# Mutating a minibinder against a universal stress protein

The starting design is a 92-residue helical minibinder that rests mainly its second helix against a universal stress protein from Planctomycetota. Every structure and every effect on binding described here comes from computation rather than experiment.

Target: MSVSIHRILCATDFSSPAQQALNYASTLAEKLQAELHVLHVVVEPLPLPGPKGSWILPDAVLPSLIQKAELELAAHTEAISLTTGSRPVCTVQVGYPIEQILKYAQDNEIDLIAVGSQGHTGLSRLLLGSVAEKIVRMATCPVLTVHPQSDR

Starting design: SEERRRRVRRFIRRMRRLAREIARDAEEAGDDDDGDYVYYAVEQYALSLEYSDSDELTADDLRAAIDRMFELDDSEAARVLRDLLTEDVDDL

Folding the sequences together gives this model.
């Protein structure tokens, strides 16, 4: 029995390893004629102590983070649209990244999840080995882990 | 002051670096759930600190934030990070 792959999800933290994973997922989606989904998860900031014993999170913090993430996601996927002639489905979610990645995959009937095995700064920990391992354990579809290539 | 703002930015960078290292050590020890939670909590507060006016934050405010990050987390990873960050806050 053959396996059909129609929708591929790639999660990104905008790091160089995540971009390598995205490039691989994009190539695979093109060759399989599959729809490419690209997801970024914004970490929700928490309130800090403020004046007079208050706890304050300025109202603009989360909207600003979402707007920045949307701009970054568009920038990191622009080459895919120009190269393939097909625009990926780009989504920004807020929350704990492992949960949001798995929920997105389930809600959108993703057939294959591609993740980088490493990331860096900001949300990069979310695409390191333990994140990829947890996704492999918990996902209900196949998971492709992409190891970054060093330029020696 | 500008000097204090530079010190707070350095603290945020160190906080993220230490959290990453501790999470990786926890992963190698088989305690990767504890490491993941520590890393996520640190990122939640680092983002808040970056959006704050750092001239108004005191060392006591930063200690309170550290205590809140880990108030429900008894893991060794959380304890190690809290101890290291508390030492760094005292330098502000």

Along helix 2, binder Y40 through Y51 meet a largely hydrophobic surface that includes target V43, L46, L48 and L65. Earlier in that helix, binder D33 and D36 form salt bridges with target K134, while helix 3 reaches target P49 and W55. Each new design is made from, and compared with, the best so far: the working design.

## D to K at position 32, Q to F at 44, R to L at 68

Binder D32 sits near the like-charged target E133, Q44 hydrogen-bonds to the backbone of target E44 and L46, and R68 lies against target W55. What does replacing all three do?

Predicted affinity falls sharply, and no reliable pose emerges. Losing glutamine's side-chain hydrogen bond may outweigh any relief of charge repulsion.

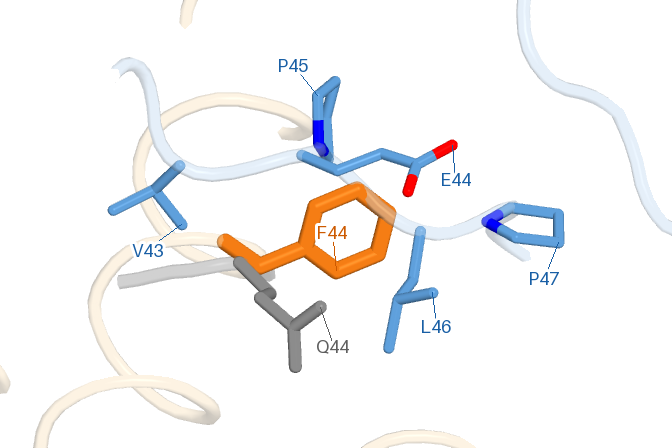
Q to F at position 44, overlaid on the earlier pose, with the old side chain gray, the new one orange and target residues V43 to P47 blue. The close-ups each come from a single predicted structure, whose polar contacts are dashed; only those that persist from model to model count as bonds in the text.

## D to L at position 33, E to R at 43, R to H at 68

Binder D33 pairs with target K134, E43 touches target V43, and R68 meets target W55. How does this combination fare?

It is predicted to bind far worse, and its placement is uncertain. Leucine cannot keep the salt bridge, though any of the mutations could be responsible.

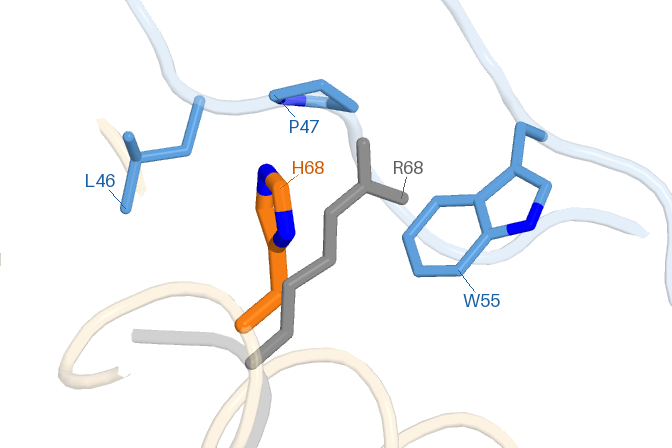
R to H at position 68, with target L46, P47 and W55.

## D to E at position 33, L to A at 47, D to Y at 61

Binder D33 pairs with target K134, L47 nestles against target V43 and L65, and D61 touches target P49. What follows from resizing them?

The design is a much poorer predicted binder, with no dependable pose. Alanine may leave a hydrophobic gap, but its effect is not isolated.

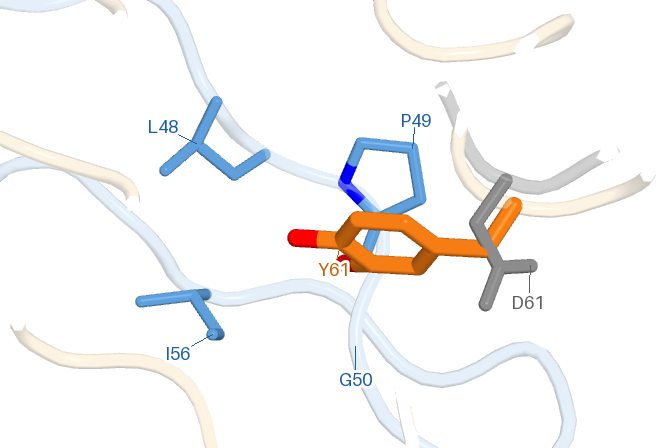
D to Y at position 61, with target L48, P49, G50 and I56.

## E to F at position 43

Binder E43 leans on the hydrophobic target V43. Does an aromatic ring suit that spot?

The mutation is predicted to weaken binding greatly. The new contacts are unresolved, but a rigid ring may not fit where flexible glutamate does.

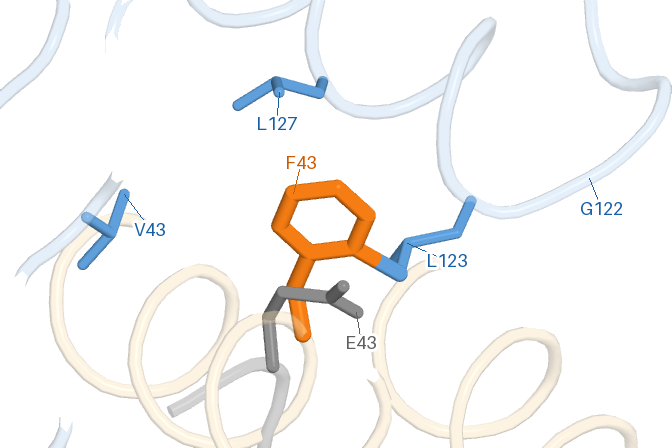
E to F at position 43, with target V43, G122, L123 and L127.

## D to S at position 33, Q to F at 44, L to I at 57

Binder D33 bridges to target K134, Q44 bonds to the target backbone, and loop residue L57 has no steady partner. What happens when they change together?

Predicted affinity drops steeply, leaving the pose in doubt. The loss of polar interactions at positions 33 and 44 is a plausible cause.

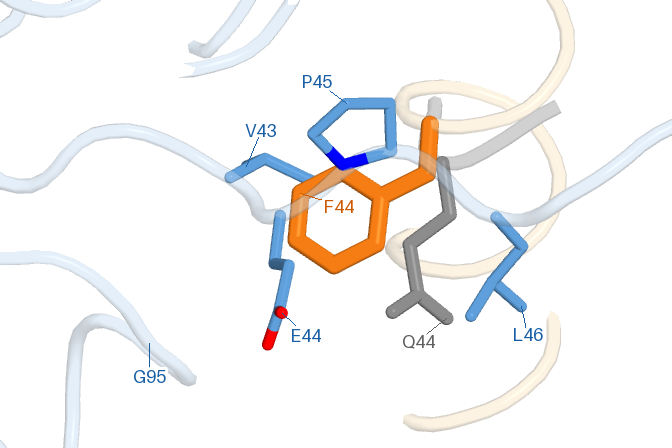
Q to F at position 44, overlaid on the earlier pose beside target V43, E44 and L46.

## Y to D at position 40

Binder Y40 lies against target V43, G95, Y96 and P97, and hydrogen-bonds to the G95 backbone. Can aspartate take its place?

This design is predicted to bind much worse and cannot be placed reliably. Aspartate is probably too short and polar to replace the ring's packing.

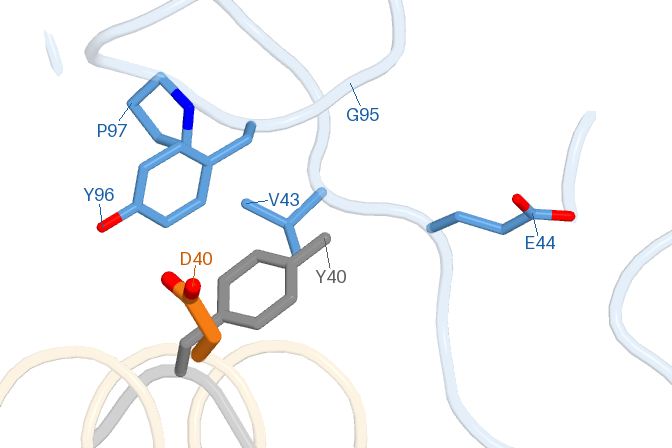
Y to D at position 40, with target V43, G95, Y96 and P97.

## S to D at position 52

Binder S52, in the loop after helix 2, only grazes target L48. What does a negative charge do here?

Predicted affinity rises, and this becomes the working design. D52 still just brushes target L48, while binder A64 gains contact with target W55. The local contacts do not explain the gain, though the loop may subtly reposition helix 3.

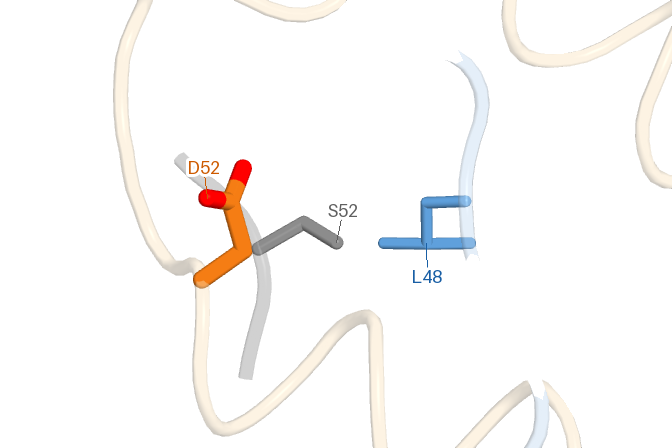
S to D at position 52, with target L48.

## Y to K at position 45

In the working design, which now carries D52, binder Y45 covers target L46 and L48. Can lysine do the same job?

The mutation is predicted to destabilize the complex severely, and no clear pose results. A charged, flexible side chain likely covers these leucines less well than a ring.

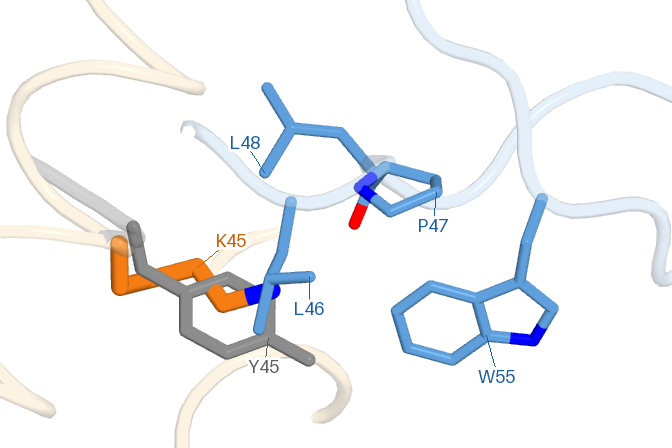
Y to K at position 45, overlaid on the earlier pose beside target L46, L48 and W55.

## R to D at position 68

Binder R68 rests on target W55. How does reversing its charge play out?

Predicted affinity falls a long way, with no trustworthy pose. Arginine can lie along a tryptophan ring and attract its electrons, which short, negative aspartate probably cannot mimic.

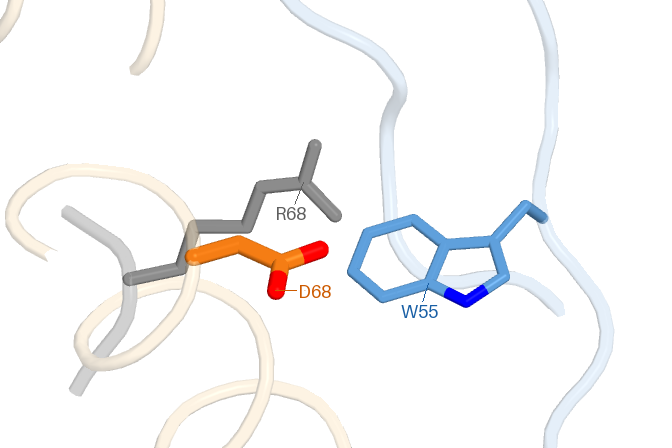
R to D at position 68, with target W55.

## L to V at position 49, Y to L at 51, L to I at 57

Binder L49 contacts target L48, Y51 now meets target P58, A60 and V61, and L57 skims target L48 and P49. Are other hydrophobic shapes interchangeable with these?

This set makes a far poorer predicted binder, of uncertain placement. The smaller residues at 49 and 51 may fall short of their partners.

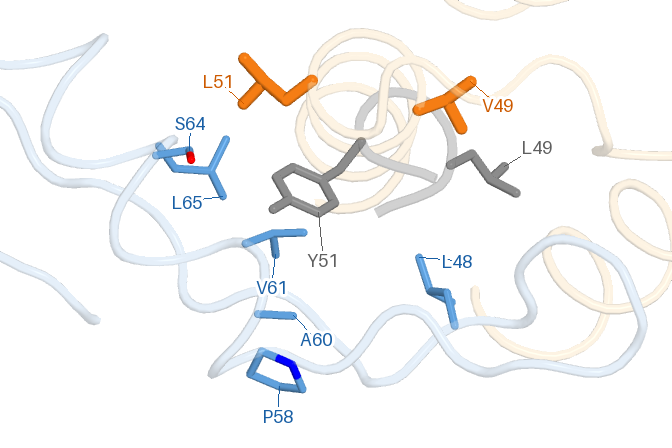
Y to L at position 51 and L to V at 49, with target L48, P58, A60 and V61.

## R to T at position 20, E to R at 43, S to F at 48

Binder R20 grazes target S124, E43 touches target V43, and S48 hydrogen-bonds to the target L46 backbone beside L48. What do these mutations bring?

They are predicted to weaken binding drastically, and the pose is unresolved. Phenylalanine lacks serine's hydroxyl and may crowd the target loop, although the charge reversal at 43 could also matter.

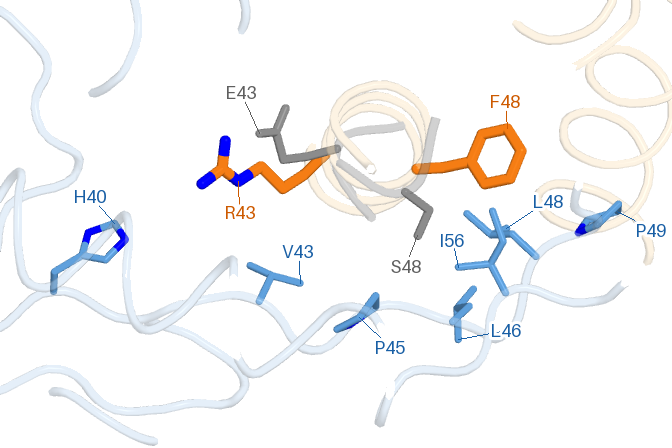
S to F at position 48 and E to R at 43, with target V43, L46 and L48.

## A to Q at position 23, L to A at 57, A to I at 64

Binder A23 has no steady target contact, L57 lightly touches target L48 and P49, and A64 sits against target W55. What comes of redistributing their bulk?

The design is predicted to bind far worse, without a convincing pose. Isoleucine might crowd target W55, or trimming L57 might loosen the binder's loop.

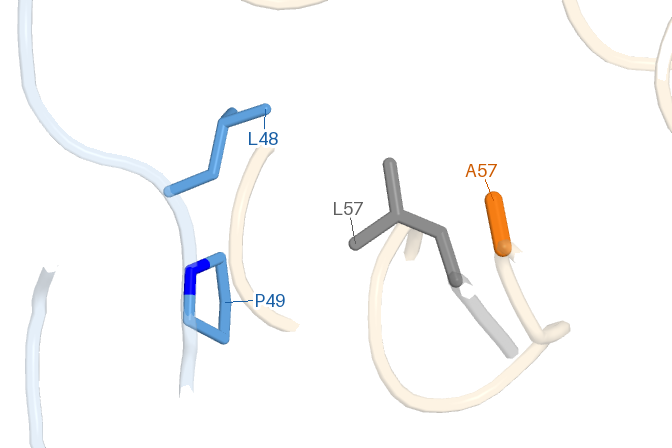
L to A at position 57, overlaid on the earlier pose beside target L48 and P49.

## D to E at position 36

Binder D36 hydrogen-bonds to target S130. Does a longer side chain of the same charge make a difference?

Predicted affinity plunges, and the new contacts cannot be assigned. Since the charge is unchanged, aspartate's precise reach probably matters.

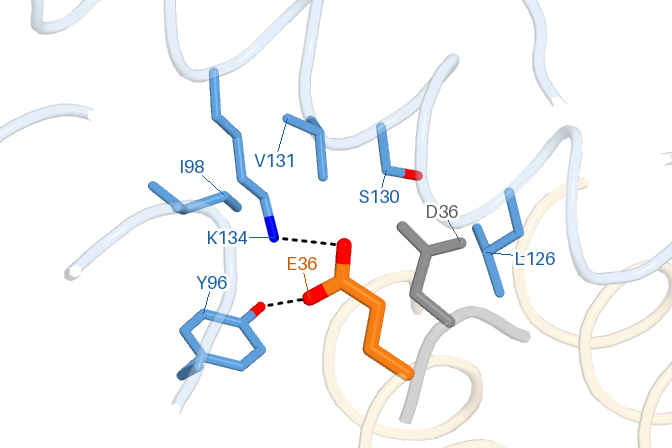
D to E at position 36, with target Y96, I98, S130 and K134.

## E to T at position 27, D to E at 33, L to W at 47

In the working design, binder E27 has no steady partner, D33 only brushes target K134, and L47 contacts target V43 and L65. How does this trio of mutations do?

It is predicted to destabilize the complex greatly, leaving no settled pose. Tryptophan may be too large for leucine's space, though it is not tested alone.

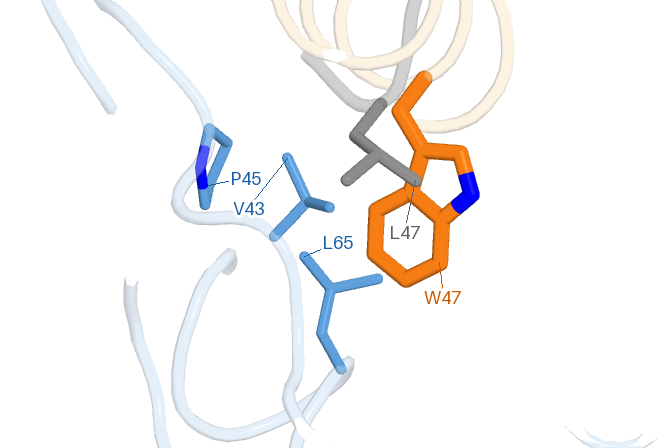
L to W at position 47, overlaid on the earlier pose beside target V43, P45 and L65.

## D to V at position 33

Binder D33 makes only glancing contact with target K134. Can valine stand in?

The result is a much poorer predicted binder with an uncertain pose. So light a contact hardly explains this, but aspartate may attract the lysine from a distance.

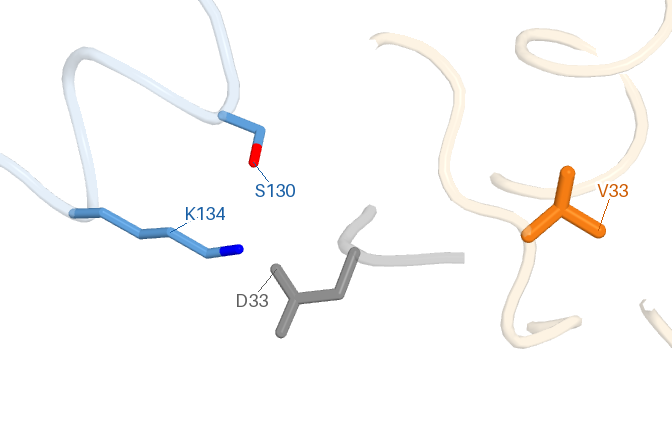
D to V at position 33, overlaid on the earlier pose beside target S130 and K134.

## L to I at position 47, E to Q at 56, A to V at 65

Binder L47 contacts target V43 and L65, E56 has no steady partner, and A65 just reaches target W55. What do these mutations add up to?

They are predicted to strengthen binding greatly, and all three are kept. I47 retains leucine's partners and adds target P45, V65 settles against target P49 and W55, and Q56 still has no steady contact. Elsewhere, binder D32 gains a backbone hydrogen bond with target K134, while Q44 loses its backbone bond to target L46. Closer hydrophobic packing is the likely reason, though no single mutation can take the credit.

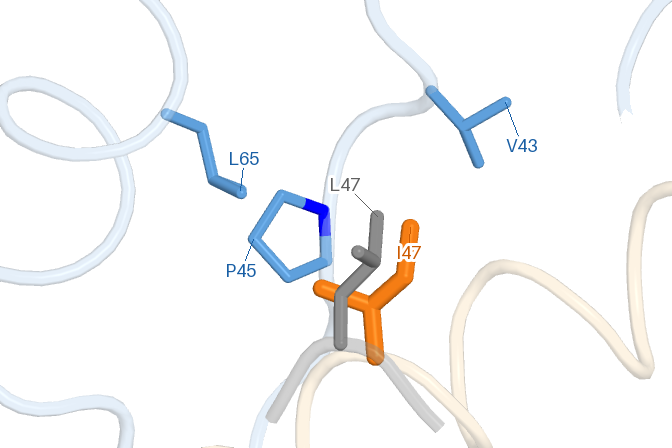
L to I at position 47, with target V43, P45 and L65.

## The resulting design and what the target wants

The best design combines S to D at position 52, L to I at 47, E to Q at 56 and A to V at 65. It is predicted to bind far better than the start, with a confidently modelled interface.

Final design: SEERRRRVRRFIRRMRRLAREIARDAEEAGDDDDGDYVYYAVEQYAISLEYDDSDQLTADDLRAVIDRMFELDDSEAARVLRDLLTEDVDDL

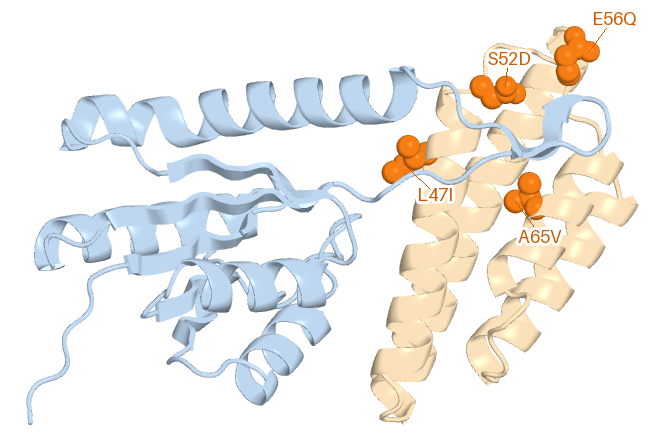
The final complex, with the target pale blue, the binder pale orange and mutated side chains as orange spheres.

The predictions favor a binder that fits closely along target V43 to P49 and W55. Aromatic Y40 and Y45 supply packing, Q44 and S48 hydrogen-bond to the target backbone, and long, positive R68 lies on target W55. Short, acidic D33 and D36 suit the patch around target S130 and K134. Aspartate is favored at binder position 52, as are modest branched hydrophobic residues at 47 and 65, at least together with Q56.

The predictions argue against aspartate at binder positions 40 or 68, lysine at 45, phenylalanine at 43, valine at 33 and even glutamate at 36. Large rings at 44, 47 and 48 also look risky, although they appear only alongside other mutations.